The binder covered a surface of a bacterial mRNA interferase where helices, strands and loops meet, a stretch of nonpolar side chains interspersed with polar and charged ones. A minibinder of 63 residues, it faced this surface with its first and third helices.

Target sequence: MKAGQGQVWRVNLDPTIGSEIRKTRPAVVVSPDELNAHLNTVVVVPLTSGRAYPFRIATKVQGKPGVAAVDQVRTIDKQRLVKRIKTLKAGELNPILDALVEMFSH

Starting binder sequence: MFELLDPEDKQFAEQLVEFVRKVFGEKSAREARRLLEEAIRAGLGPKLGQVIILIFQKIKAEN

The predicted pose of the binder on its target:
């Protein structure tokens, strides 16, 4: 399974890999491809239907609006990646990456 | 020190250090480990995925 930066996947965030999959949520891969090609983990930012405020990056996944919740960035095993949905354009991805940098600028 | 991390963060940290060693050499790998350990001591464990990305970019820029 090849995960790339900017790809949106449905991911299983249940505590145990391989448990009953009742909920998946979309998330965008933000880790660099040099790492993605060689490591068993990726870093993702979940997409949520919640209200957008300081980390609001408008996205549409299968026709539904959402926001990238940059404050919920996390590392996941690639086994949690269920289904690739789309690849974000640079104009959609770059604001998310910029928000990650800005969050660390305090 | 990595034993204090959640399993997926520990896996990522260990693999980052080994990847840096293979690609950029032992000096860079020691720097990557040092930076990771400093971040953990500073309480950044909950956001270590973001920290790891930043450390990798720093190491890459130095090489």
């Amino acid at each position: 399974m090849k995960a790339g930066q900017g790809q949106v996947w449905r991911v299983n965030l249940d505590p145990t890999i391989g448990s009953e999959i009742r909920k998946t949520r979309p998330a965008v891969v933000v880790s660099p491809d040099e790492l993605n090609a060689h490591l068993n983990t990726v870093v993702v930012v979940p997409l949520t239907s919640g209200r957008a405020y300081p980390f609001r990056i408008a996205t549409k996944v299968q026709g539904k609006p959402g926001v990238a919740a940059v404050d919920q960035v996390r590392t996941i095993d690639k086994q949690r990646l269920v289904k690739r949905i789309k690849t974000l354009k640079a104009g959609e991805l770059n604001p998310i990456l910029d928000a990650l940098v800005e969050m660390f600028s305090h | 020190m990595f034993e204090l991390l959640d399993p997926e963060d520990k896996q990522f940290a260990e693999q980052l250090v080994e990847f840096v060693r293979k690609v950029f050499g032992e000096k860079s790998a020691r720097e990557a480990r040092r930076l990771l350990e400093e971040a953990i001591r500073a309480g950044l464990g909950p956001k270590l995925g973001q920290v790891i990305i930043l450390i990798f970019q720093k190491i890459k820029a130095e090489n």

All structures and outcomes were computed rather than measured, with each edit's effect inferred from how a model rated the predicted interface. Each edit was made on the working design, the best variant up to that point.

## Design 1: Q11Y

With Q11Y, in the binder's first helix, the design came out behind the starting sequence in the prediction. The glutamine had rested against target T41, whereas the tyrosine variant could not be placed on the target with confidence. A rigid aromatic ring may have suited this spot less well than a flexible amide.

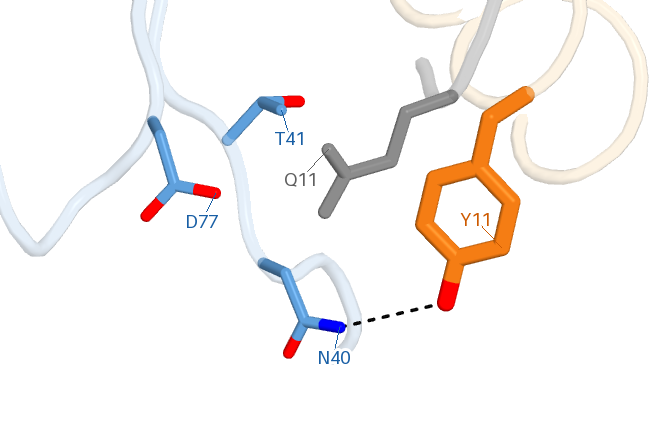
Q11Y beside target N40, T41 and D77, with the old side chain in gray, the new one in orange and target residues in blue. Dashes in these pictures mark polar contacts in a single prediction; the discussion ignores those that don't recur across predictions.

## Design 2: Q50A

The third-helix edit Q50A came out ahead. Glutamine had touched target L100 and F104 and made a hydrogen bond to the L100 backbone. Alanine gave up that bond and lay against target V73 and F104, nonpolar neighbours that probably suited a methyl group better than a long polar side chain. This variant became the working design.

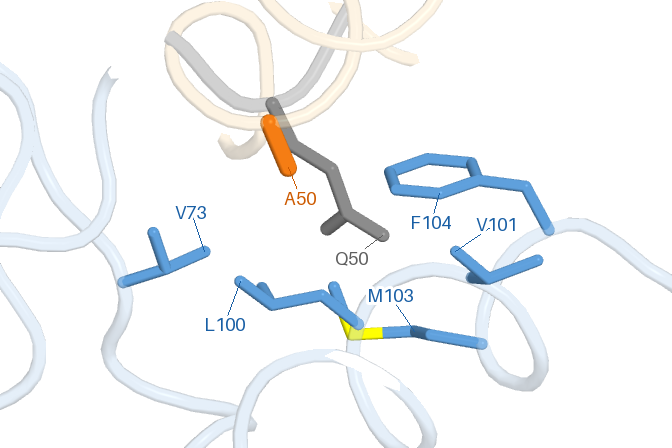
Q50A among target V73, L100, V101, M103 and F104.

## Design 3: Q11H

Q11H left the binder behind the working design. Histidine only grazed target N40, in place of the glutamine's contact with T41. Binder L54 gained target V101, but binder E8 no longer lay against target I76 and R80, and binder F12 lost target L35. Both rings tried at this position had lost ground, suggesting a preference for the slimmer glutamine.

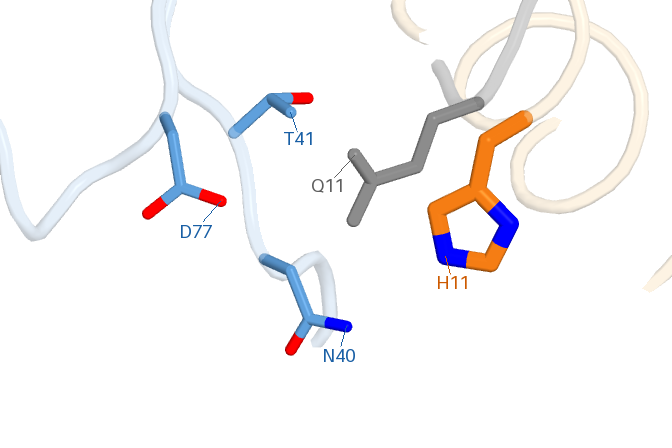
Q11H near target N40, T41 and D77.

## Design 4: F19N

The prediction put F19N, in the first helix, far behind. Phenylalanine had covered target L35 and H38, and with asparagine no reliable arrangement of the complex emerged. A short polar amide was presumably a poor substitute for a broad nonpolar face against leucine and a histidine ring.

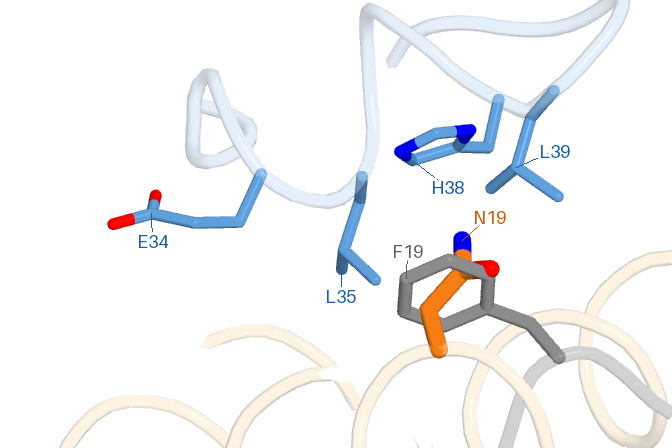
F19N with target E34, L35, H38 and L39.

## Design 5: F56M

F56M, in the third helix, came out behind. The ring had spanned target P32, E34 and L35, of which methionine reached only L35. Binder F19 picked up target E34, and binder I52 met target P32 and L35, but binder F12 lost target L35, T41 and V43. Nonpolar character alone apparently could not replace the ring's breadth.

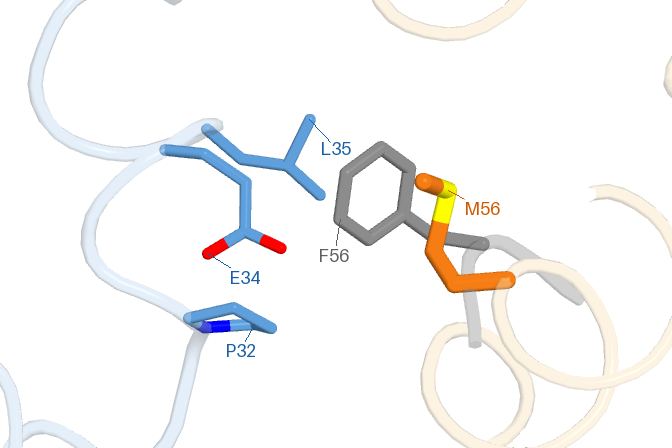
F56M beside target P32, E34 and L35.

## Design 6: Q15R

After the first-helix edit Q15R, the design fell far behind. Glutamine had leaned on target L39 while hydrogen bonding to the backbone of target N40. The model found no dependable placement for the arginine variant. Arginine can also donate hydrogen bonds, but its extra length and charge may not have fitted this geometry.

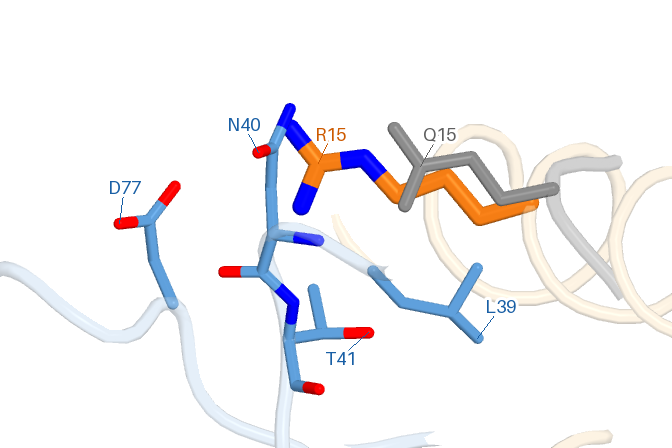
Q15R laid onto the earlier design's pose, near target L39, N40, T41 and D77.

## Design 7: E8D

Shortening a first-helix side chain with E8D put the design behind. Glutamate had lain along target I76, D77 and R80, with a hydrogen bond to the D77 backbone and a salt bridge to R80. Aspartate held no consistent contact, although binder L54 gained target V101. Since the charge was unchanged, the likely cost was one methylene group of reach.

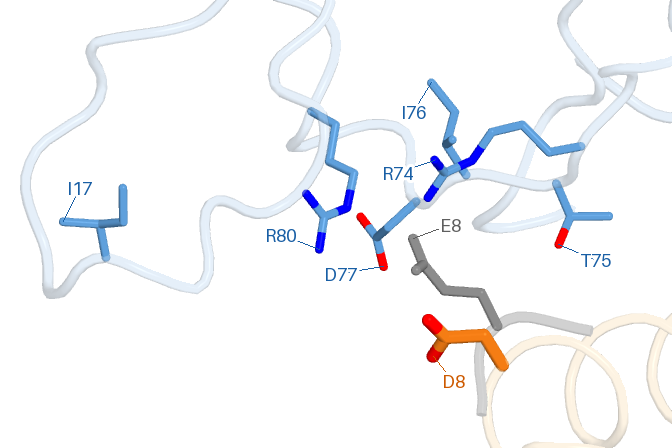
E8D with target T75, I76, D77 and R80.

## Design 8: I53W

I53W, in the third helix, came out far behind in the prediction. Isoleucine had nestled among target V30, S31, P32 and V43, while the tryptophan variant's position on the target was uncertain. The indole was probably too large for a space that accommodated a compact, branched side chain.

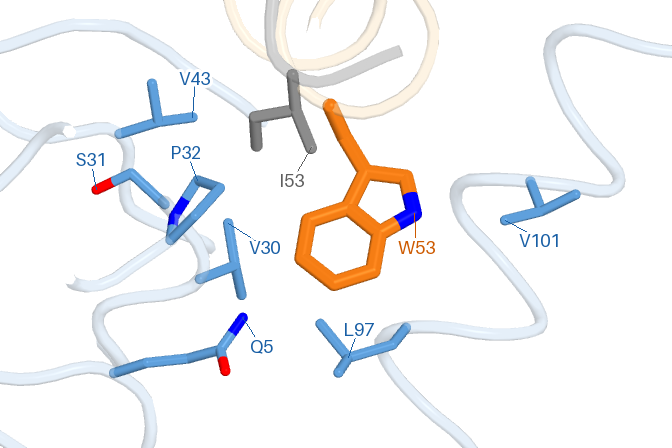
I53W among target V30, S31, P32 and V43.

## Design 9: E8Y

The design carrying E8Y finished far behind. No trustworthy model of the complex replaced the one in which glutamate had engaged target D77 and R80. Tyrosine has ample length, but it is bulky and uncharged, and the loss of the salt bridge plausibly contributed.

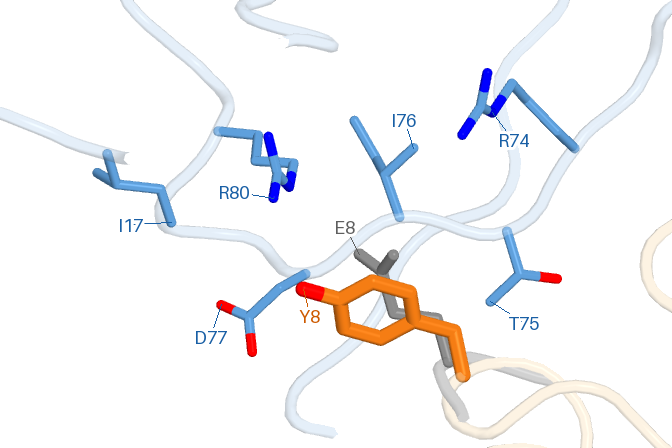
E8Y near target T75, I76, D77 and R80.

## Design 10: E8S

With E8S, the binder came out far behind. Serine offered neither the glutamate's reach toward the target D77 backbone nor its charge for target R80, and the variant could not be confidently positioned. Aspartate had cost less than either neutral replacement, which suggested that charge and length both mattered.

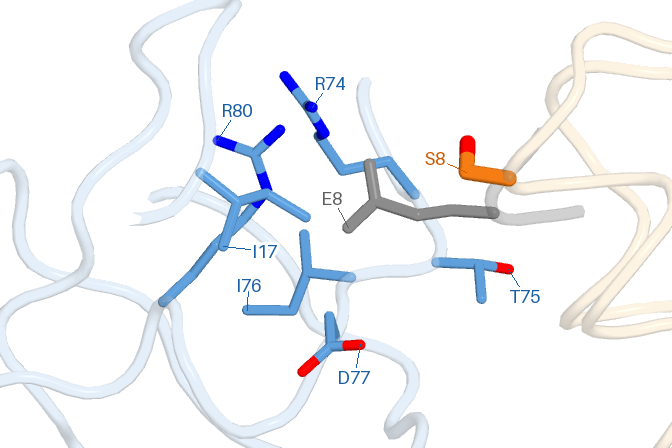
E8S overlaid on the earlier design's pose, with target I76, D77 and R80.

## Design 11: K60Y

K60Y, near the end of the third helix, left the design far behind. Lysine had formed a salt bridge with target E34, and with tyrosine the prediction settled on no convincing complex. A neutral ring cannot balance a carboxylate, so the lost charge pair was a likely cause, though added bulk may also have counted.

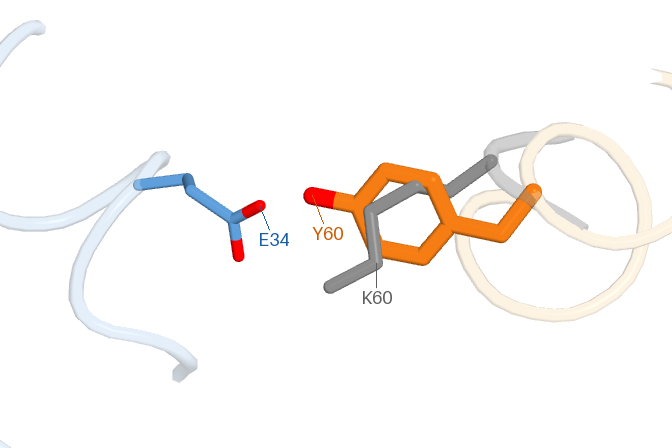
K60Y laid onto the earlier design's pose, beside target E34.

## Design 12: F56A

Trimming a third-helix side chain with F56A sent the design far behind. The ring that had covered target P32, E34 and L35 was gone, and the binder's placement became unreliable. The order of phenylalanine, then methionine, then alanine was consistent with a need for broad nonpolar coverage here.

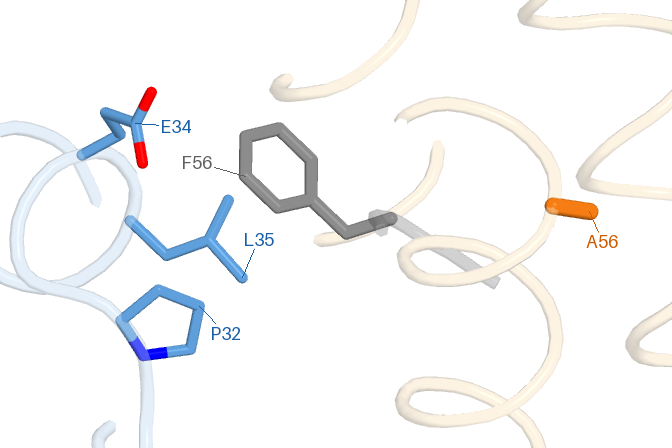
F56A overlaid on the earlier design's pose, with target P32, E34 and L35.

## Design 13: D9N

D9N, in the first helix, came out ahead in the prediction. Asparagine kept the hydrogen bond that aspartate had made to target T75, and the backbone of binder G49 gained one to the same threonine. A neutral amide is generally easier to shield from water than a carboxylate, which may have helped. D9N joined Q50A in the working design.

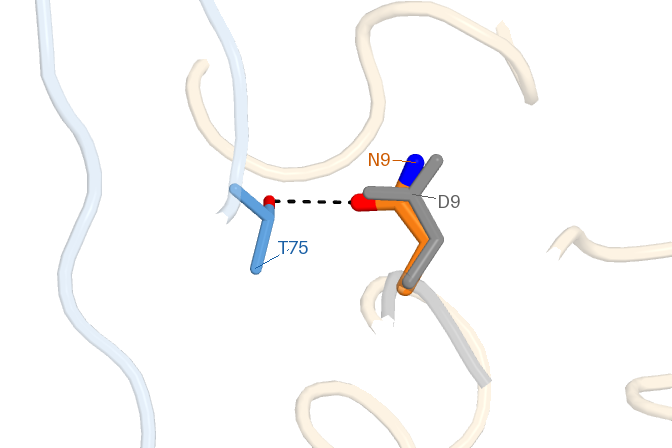
D9N beside target T75.

## Design 14: F19L

The prediction placed F19L behind the new working design. Leucine touched target H38 and L39, where phenylalanine had touched L35 and H38. Binder L16 also lost target L35, and binder F56 lost target P32. The setback was milder than with asparagine, suggesting that nonpolar character met part of the need and the ring's size or shape supplied the rest.

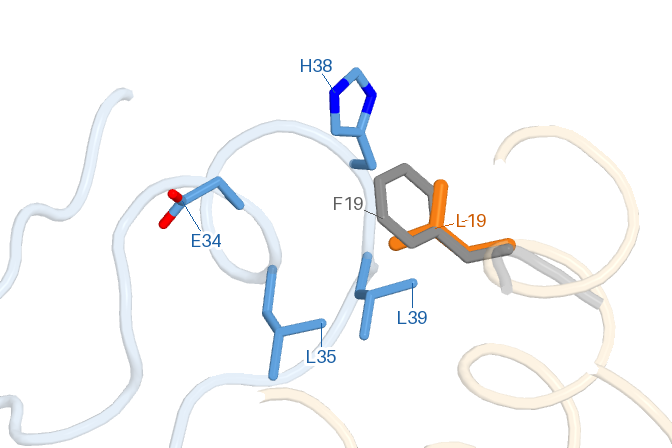
F19L with target E34, L35, H38 and L39.

## Design 15: N9Y

With N9Y the design dropped far behind. Asparagine had hydrogen bonded to target T75, but the tyrosine variant yielded no complex reliable enough to read. Its hydroxyl sits much farther from the backbone, and the position probably had room only for a short polar group such as that of aspartate or asparagine.

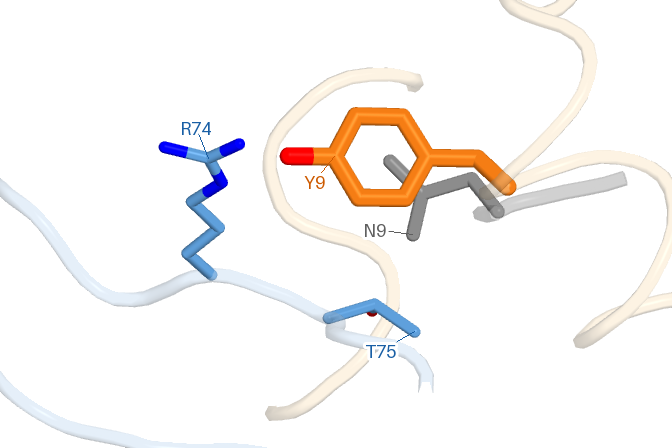
N9Y laid onto the earlier design's pose, near target R74 and T75.

## Design 16: I52G

Removing a third-helix side chain with I52G brought the design out far ahead. Isoleucine had only brushed target L35, and glycine made no lasting contact. Binder L54 gained target S105, while binder E8 lost target T75 and binder F12 lost target L35 and T41. These contacts did not explain the gain, and glycine usually destabilizes a helix, though less bulk may have let the helices settle differently. The edit was carried into the working design.

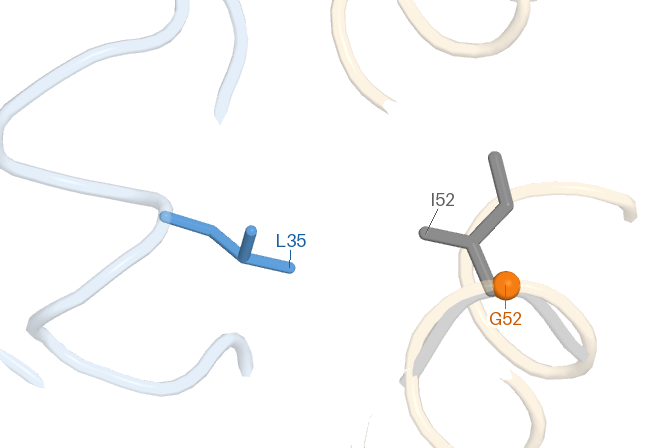
I52G beside target L35.

## Design 17: Q57Y

Q57Y, in the third helix, came out about level in the prediction. Glutamine had made only glancing contact with target P32, whereas tyrosine lay against it. Aromatic rings often pair well with proline, but the fuller contact brought no clear benefit, and the working design kept Q57.

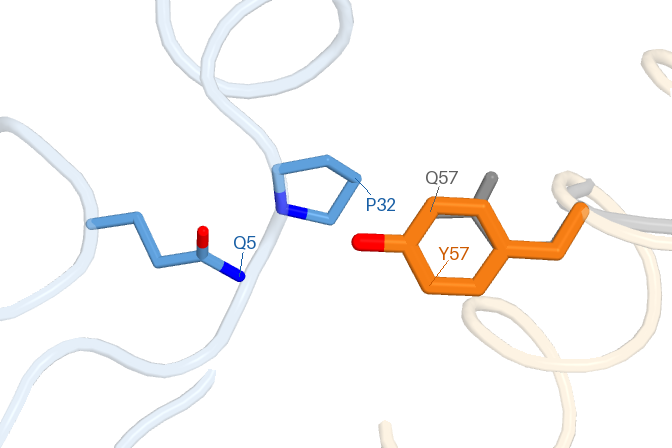
Q57Y near target Q5 and P32.

## The resulting design

The best design overall combined D9N, Q50A and I52G. It came out far ahead of the start, with a confidently predicted interface.

Final binder sequence: MFELLDPENKQFAEQLVEFVRKVFGEKSAREARRLLEEAIRAGLGPKLGAVGILIFQKIKAEN

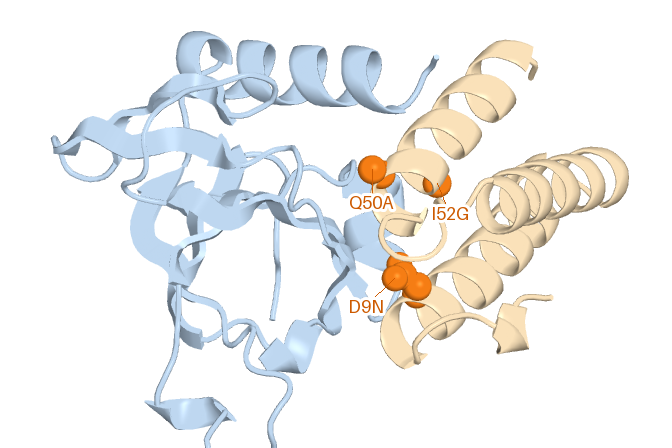
The whole final complex, with the target in pale blue, the binder in pale orange and side chains that differ from the start as orange spheres.

## What the predictions favored

On the binder's first helix, the predictions favored polar side chains of the proper length and charge. E8 reached target R80 and the D77 backbone, the short, neutral N9 bonded to target T75, Q11 met target T41 and D77, and Q15 bonded to the target N40 backbone. Binder F19 supplied a broad ring over target L35 and H38, with the unedited binder F12 and L16 adding nonpolar contact.

On the third helix, they favored a compact, branched I53 against target V30 to P32 and V43, an aromatic F56 across target P32, E34 and L35, and a positive K60 opposite target E34. Small residues did better at two binder positions: alanine at 50, facing target V73 and F104, and glycine at 52, for reasons the contacts left open.

The changes to avoid, according to the predictions, were rings in place of binder E8, N9, Q11, I53 or K60, arginine at 15, a shorter or uncharged residue at 8, and smaller substitutes for the phenylalanines at 19 and 56.